Q: The target is a phage gp6-like head-tail connector protein from Delftia, possibly just one domain of it: MARRLSYTGPPVLTAELVAQWCREHVDDLQRELVDGVIVPAVTQMCESETGAAIREAQYQEDWTAAERADGVLDVGQVKSITSVHILRAGAAPEPFTEYELGQDQRVAWLEFPGGRPAGALRVQYLAGVDLEAYPAVKTWLLLQAGTLYQQRESLIVGGTVTDLPLKFLGHMLAEIIVPTRF

The starting design is a 91-residue minibinder: MKLEEFKELLKKAGEEYKNNPEKFEEKARELGFEEDVFDSNPFLGIKILILEEPPSEEIAEEDPSPGALAILFEDRLQLFFSKSGKAKELL

A model of the two together, with the target as the first chain:
């Protein structure tokens, strides 16, 4: 299972864009709430709904010797492979470089032209969505951010925040949803 | 009306939005859009119209999950059209 090591890109929404979306003067916007709570929350919601990296981040996943015969990575919207290492008991991870990245709009995979090395593998990679290529996803994020900002008093005092009937909103994410395996 | 004809009808109506926003809204409601009152929000300064059901049986036979979302700003329109459950920007 992939683990996010660190964010490498900026937040996916700026306070200025959220202010414009909310028709609020940027000077009146509660920036600490927007930048510290709302934008992280809608980013995580989008990541959870899609299985894709929304904000650019570095990921790691360890494969046992027996798994991932198809080479498919857990996280969608992969940009590049940072490294592959062979994991050996009692030894330092050994770099392995004979691989190629394959991908489509939803999933990415490793191809091994000389064959997959024996043993467990540690794969590290960069992933993040290009929101300019997916305006439906960008708009989804803004709609959720606006809803949370509208309900901001409830967020501050720990009240209930209502999410909305979202059949069409699910269609806005569909292009980048990582298919469920099995 | 076929799905592609409906899509083009909606796109052409949307292209005239800046000149006559009320005409677009009337047309959209005739086509079966309903206001998403909860997401249409004076604090957001936007009105949202959603089409979640096929507007005709002919379209339903082509695509059982078509849809459209219109986000009506004061001076612009953002319009998404869903085909096969995948929404793409139309304007």
């Amino acid at each position: 299972m992939a683990r996010r090591l660190s964010y490498t890109g900026p937040p996916v929404l700026t306070a200025e864009l959220v202010a414009q979306w909310c028709r609020e003067h940027v000077d009146d916007l509660q920036r600490e709430l927007v930048d510290g709570v709302i934008v992280p929350a809608v980013t995580q919601m989008c990541e959870s709904e899609t299985g894709a990296a929304i904000r650019e981040a570095q990921y790691q996943e360890d494969w046992t010797a027996a798994e991932r015969a198809d080479g498919v990575l857990d996280v969608g919207q992969v940009k590049s492979i940072t490294s592959v290492h062979i994991l050996r008991a009692g030894a330092a991870p050994e770099p392995f470089t004979e691989y190629e990245l394959g991908q489509d709009q939803r999933v990415a995979w490793l191809e091994f032209p000389g064959g997959r090395p024996a043993g467990a593998l540690r794969v590290q990679y960069l992933a993040g969505v290009d929101l300019e290529a997916y305006p439906a996803v960008k708009t989804w994020l803004l709609l959720q951010a606006g809803t949370l900002y509208q309900q901001r008093e409830s967020l501050i005092v720990g009240g209930t925040v209502t999410d909305l009937p979202l059949k069409f909103l699910g269609h806005m994410l569909a292009e980048i949803i990582v298919p469920t395996r099995f | 009306m076929k799905l592609e004809e409906f899509k083009e009808l909606l796109k052409k109506a949307g292209e005239e939005y800046k000149n006559n926003p009320e005409k677009f809204e009337e047309k959209a409601r005739e086509l079966g859009f309903e206001e998403d009152v909860f997401d249409s929000n004076p604090f957001l300064g936007i009105k949202i119209l959603i089409l979640e059901e096929p507007p005709s049986e002919e379209i339903a036979e082509e695509d059982p999950s078509p849809g459209a979302l219109a986000i009506l700003f004061e001076d612009r329109l953002q319009l998404f059209f869903s085909k096969s459950g995948k929404a793409k920007e139309l304007l």

How does it sit?

A: The structures and the effect of every sequence change are computed predictions, not measurements. The binder's Leu69, Phe80, Ser82 and Ala87 gather around the target's helical Phe168, with the last two also hydrogen-bonding to target His171. Binder Ile71 and Phe73 rest on target Trp21. Binder Asn41 and Gln78 hydrogen-bond to target Gln150 and Thr139, while binder Glu74 and Lys88 form salt bridges with target Arg23 and Glu175. This design is the first reference, and any mutant that beats the reference replaces it.

Q: Do E53D and Q78N together make it a weaker binder?

A: Yes, far weaker in the prediction, with no reliable pose. Binder Glu53 has no steady target contact, but Gln78, on strand 3, hydrogen-bonds to target Thr139. Asparagine carries the same amide on a shorter arm and may not reach, though the pair leaves the cause uncertain.

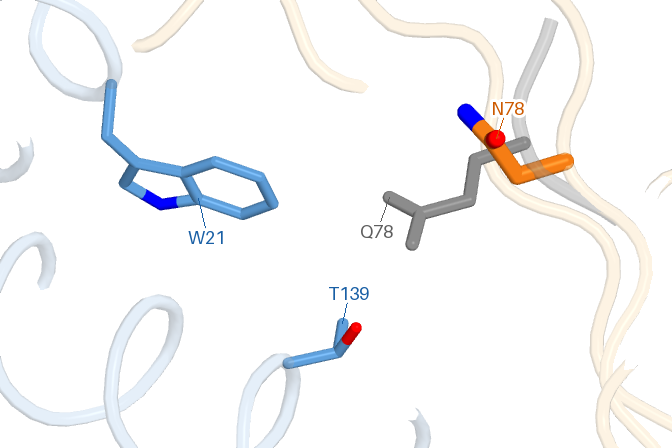
Q78N beside target Trp21 and Thr139, with the old side chain gray, the new one orange and target residues blue. Here and below, any dashes link polar atoms that lie close in one sampled model; the text counts only contacts that most of the models share.

Q: What happens to binding if we go with L69V and F73M?

A: It is predicted to weaken, and the pose becomes uncertain. In the reference, binder Leu69 lies against target Phe168, and binder Phe73 against target Trp21. Valine is shorter and methionine has no ring, so either could loosen the packing on these aromatic residues.

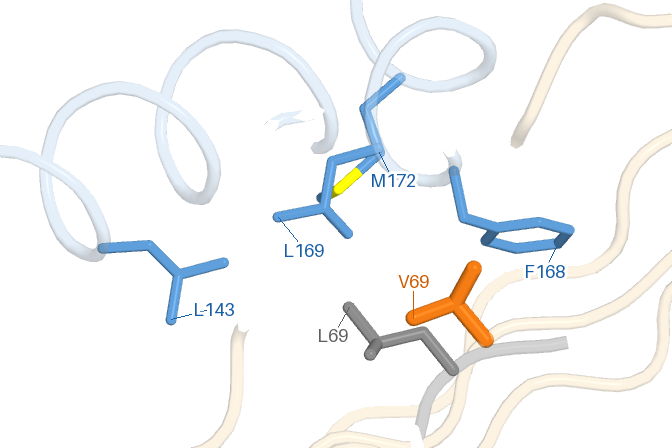
L69V with target Leu143, Phe168, Leu169 and Met172.

Q: For S65K with S82R, which way does binding move?

A: Sharply downward, as modelled, without a dependable pose. Binder Ser65 only grazes target His171, whereas Ser82 hydrogen-bonds to it and sits against target Phe168. Arginine may be too bulky there, and both new positive charges could be unwelcome near target Lys167.

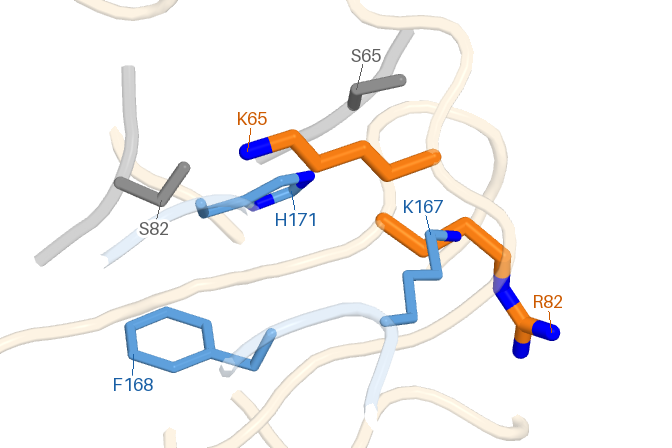
S82R and S65K laid onto the earlier design's pose, with target Lys167, Phe168 and His171.

Q: Does F43N weaken binding?

A: No, predicted binding is about the same. The binder's loop residue Phe43 just brushes target Cys22, and the asparagine just brushes target Gln150. Binder Ile50 gains a contact with target Phe168, to no evident benefit. The ring seems to contribute little, and the reference stays.

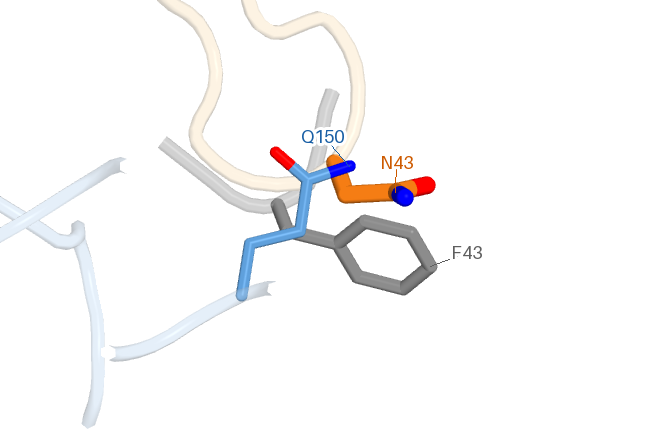
F43N near target Gln150.

Q: What happens with D39S?

A: Predicted binding improves. Binder Asp39 rests on target Leu164, while serine only lightly touches Leu164 and Leu166, and binder Ile50 now settles against that Leu166. Taking a charge away from this greasy target loop plausibly lets the surfaces fit better. This mutant becomes the reference.

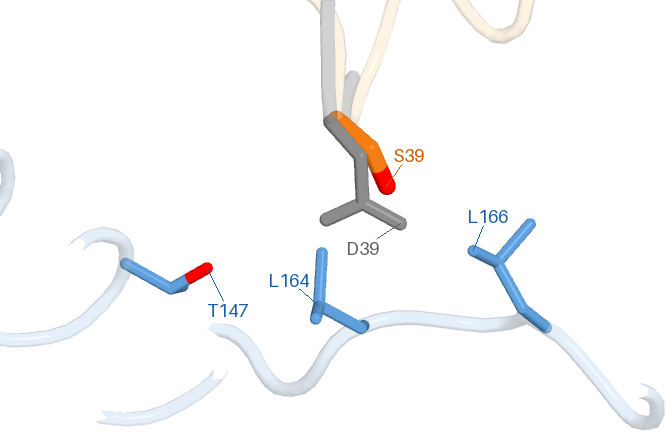
D39S with target Thr147, Leu164 and Leu166.

Q: In which direction do G67A and E74P take binding?

A: Steeply downward in the prediction, which finds no convincing pose. Binder Gly67 scarcely meets target Phe168, while Glu74 forms the salt bridge with target Arg23. Proline removes that charge and constrains the loop's backbone, making it a reasonable suspect, but the two mutations are not separated.

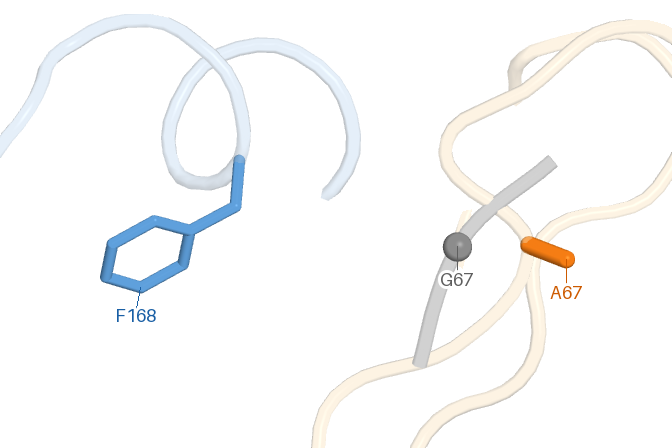
G67A next to target Phe168.

Q: Do F43A, F73Q and K86L make a weaker binder?

A: Yes, the predicted loss is large and no pose is trustworthy. Binder Phe43 has already proved replaceable. Binder Lys86 lies on target Ala174 and Glu175, close to the like charge of target Arg106, and any relief from leucine fails to show. Glutamine at 73 takes away the ring that covers target Trp21, which may be the main cost.

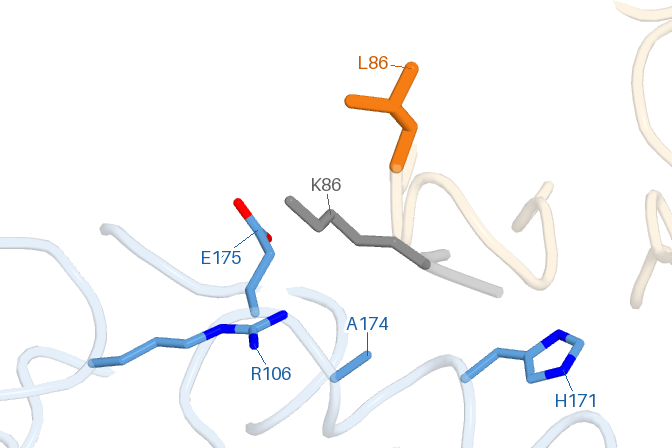
K86L laid onto the earlier design's pose, with target Arg106, His171, Ala174 and Glu175.

Q: What if we go with L9E, L44I and S82A?

A: Binding is predicted to improve greatly, and all three are carried forward. Binder position 9, in helix 1, makes no steady target contact either way. Ile44 keeps leucine's contact with target Cys22 but leaves target Gly146. Ala82 still nestles against target Phe168 and His171, and although serine's hydrogen bond goes, the backbone of binder Gly85 gains one to His171. A small nonpolar residue may suit that spot, but no single mutation can take the credit.

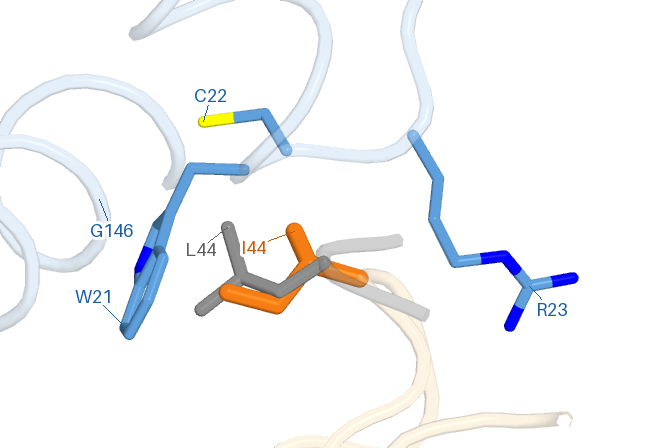
L44I with target Trp21, Cys22, Arg23 and Gly146.

Q: For F43N with K86R, is there any shift in binding?

A: Essentially none is predicted, so neither is kept. Binder position 43 skims target Gln150 before and after. Arginine at 86, like lysine, rests on target Ala174 and keeps a positive charge near target Arg106. Binder Ile46 picks up target Trp21 without a clear gain.

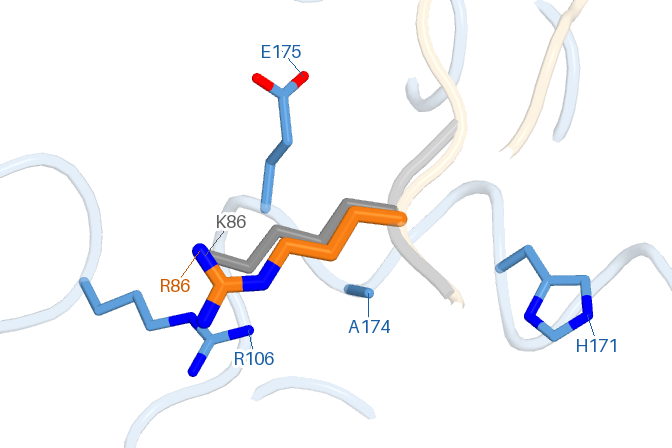
K86R with target Arg106, His171, Ala174 and Glu175.

Q: Do I50V, G67Y and K88Y weaken binding?

A: Yes, predicted binding is far weaker. Binder Tyr67 packs against target Phe168 and His171 where glycine hardly reached, and binder Ala87 gains target Met172. However, the shorter Val50 nearly loses target Leu166, Tyr88 gives up the salt bridge to target Glu175, and binder Ser39 loses a hydrogen bond to the backbone of target Pro165. Those losses seem to outweigh the added packing.

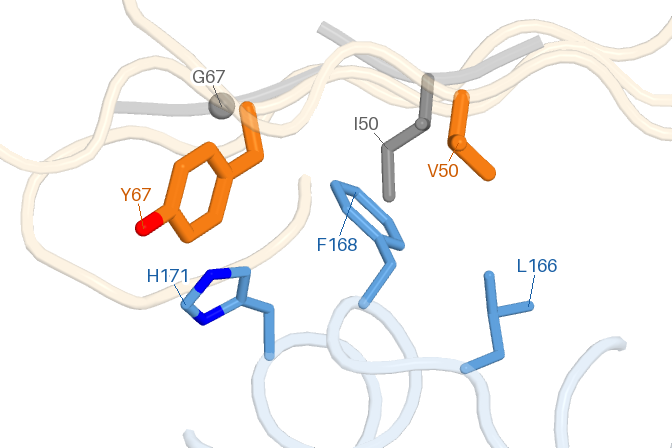
G67Y and I50V with target Leu166, Phe168 and His171.

Q: What happens with F43N and G67Y?

A: Predicted binding improves, making this the reference. The contacts explain little: binder positions 43 and 67 only graze target Gln150 and Phe168, respectively, before and after. Binder Ile46 gains target Trp21, but it did so earlier without benefit. F43N has twice been in neutral mutants, so the tyrosine or the combination is the likelier cause.

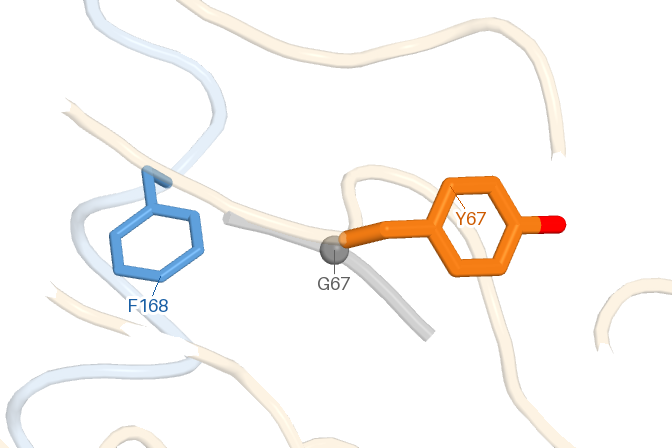
G67Y beside target Phe168.

Q: Which way does binding go with N41S and K88R?

A: Downward, in the prediction. Binder Ser41 keeps the hydrogen bond to target Gln150, Arg88 keeps the salt bridge to target Glu175, and binder Ile48 even gains target Leu166. The contacts don't account for the drop, though the same bonds might form with poorer geometry.

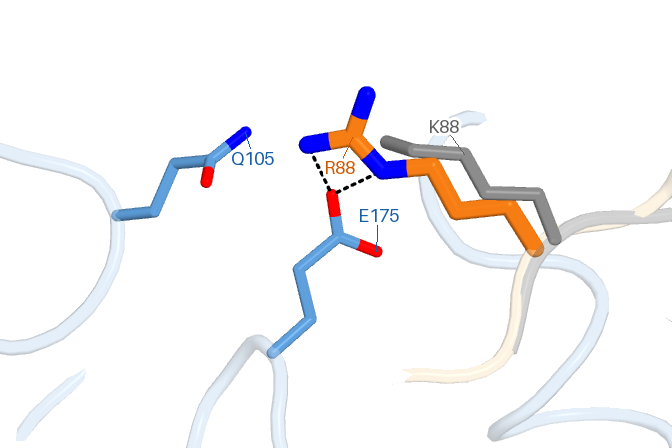
K88R with target Gln105 and Glu175.

Q: Is the mutant with P66T, I71W and A82N a weaker binder?

A: Yes, much weaker as modelled, with no credible pose. In the reference, binder Pro66 lies against target Lys167, Phe168 and His171, with a backbone hydrogen bond to the histidine. Binder Ile71 meets target Leu143, and Ala82 fits against target Phe168 and His171. Threonine frees the loop, while tryptophan and asparagine add bulk, so any of them could spoil the fit.

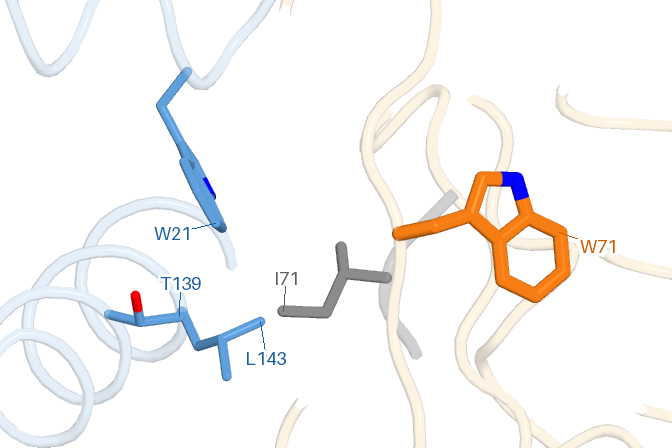
I71W laid onto the earlier design's pose, with target Trp21, Thr139 and Leu143.

Q: What happens with P66I alone?

A: Predicted binding falls steeply, and again no pose is reliable. Isoleucine is hydrophobic too, so greasiness is evidently not enough. Proline's compact ring probably shapes the binder loop for packing on target Lys167, Phe168 and His171 and for its backbone hydrogen bond.

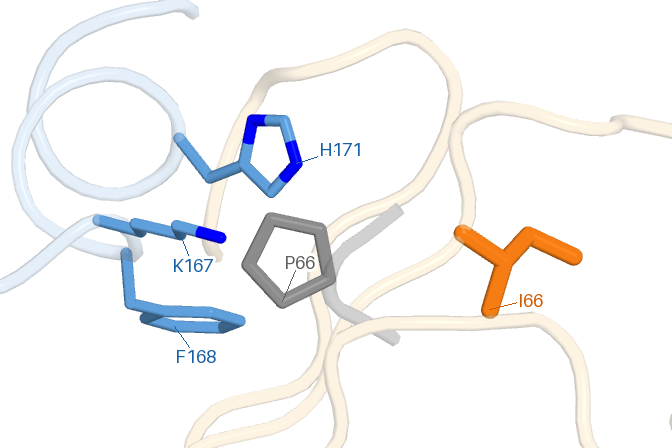
P66I laid onto the earlier design's pose, with target Lys167, Phe168 and His171.

Q: For Q78M, what is the direction of any change?

A: Strongly downward in the prediction, with no settled pose. Methionine is about as long as the binder's glutamine but cannot replace its amide in the hydrogen bond to target Thr139. Together with the earlier mutant containing Q78N, this suggests the position needs both polarity and reach.

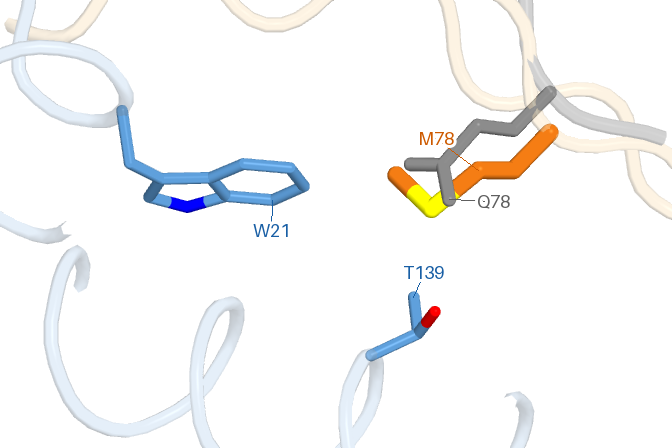
Q78M with target Trp21 and Thr139.

Q: Do E52I, S65K and K88Y weaken binding?

A: Yes, by a large predicted margin, leaving the pose unresolved. Binder Glu52 and Lys88 form salt bridges with target Lys167 and Glu175, and neither replacement can do so. Lysine at 65, where serine only brushes target His171, also adds positive charge near Lys167. Poorer charge matching is a plausible explanation, though no mutation is isolated.

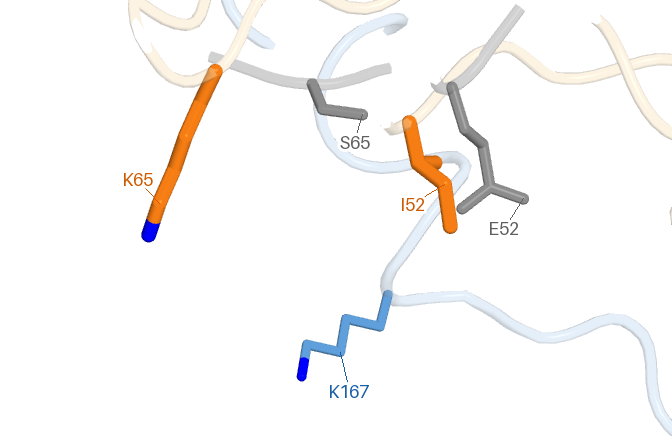
E52I and S65K near target Lys167.

Q: What happens if we go with D36I?

A: Predicted binding gets far weaker. Binder Asp36 lightly touches target Pro165 and Leu166, whereas isoleucine packs onto Pro165 and the pose shifts. Binder Ile44, Ile50 and Ile71 gain target Gln150, Pro165 and Trp21, respectively, but Ile44 leaves target Cys22, and binder Ser39 and Leu69 both leave target Leu166. The new hydrophobic contact appears to pull the binder into a poorer arrangement.

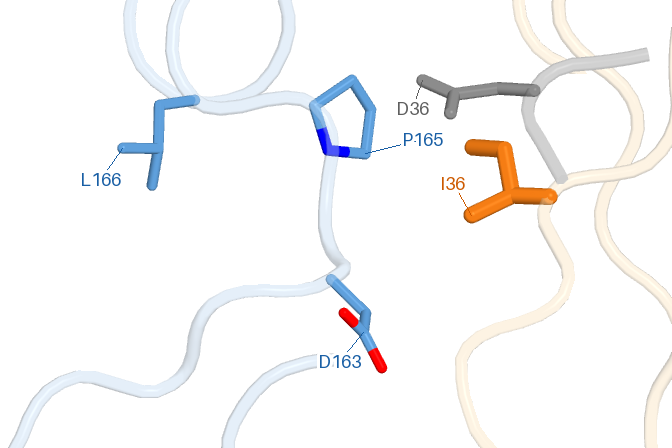
D36I with target Asp163, Pro165 and Leu166.

Q: Which design comes out best overall?

A: The one carrying L9E, D39S, F43N, L44I, G67Y and S82A, which has a confidently modelled interface and is predicted to bind far better than the start: MKLEEFKEELKKAGEEYKNNPEKFEEKARELGFEEDVFSSNPNIGIKILILEEPPSEEIAEEDPSPYALAILFEDRLQLFFAKSGKAKELL

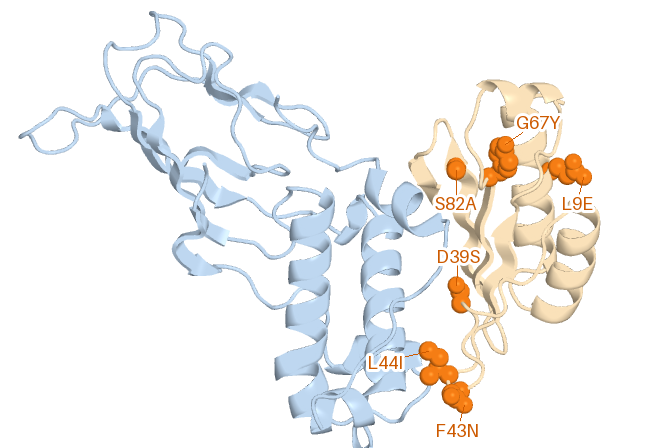
The final complex, with the target pale blue, the binder pale orange and side chains that differ from the start as orange spheres.

Q: What does this target want from a binder?

A: The predictions favor close nonpolar packing around target Leu166, Phe168, His171 and Met172. On the binder, that means proline at 66, Leu69, Phe80 and small residues at 82 and 87, with backbone hydrogen bonds from 66, 85 and 87 to the histidine. They also favor hydrophobic cover for target Trp21, Cys22 and Leu143, supplied by binder Phe73, Ile46, Ile44 and Ile71, and a small uncharged residue at binder position 39.

Among polar contacts, binder Gln78 to target Thr139 has the clearest support. Binder Asn41 to target Gln150, and the salt bridges from binder Glu52, Glu74 and Lys88 to target Lys167, Arg23 and Glu175, also look worth keeping, though they were changed only in combinations. Binder position 43 can do without its ring, and 67 can take tyrosine.

The predictions argue against replacing binder Pro66 or Gln78 and against isoleucine at 36. More tentatively, they disfavor bulk at 82, lysine at 65 and giving up the salt bridges. An added contact seems to help only when the existing fit survives.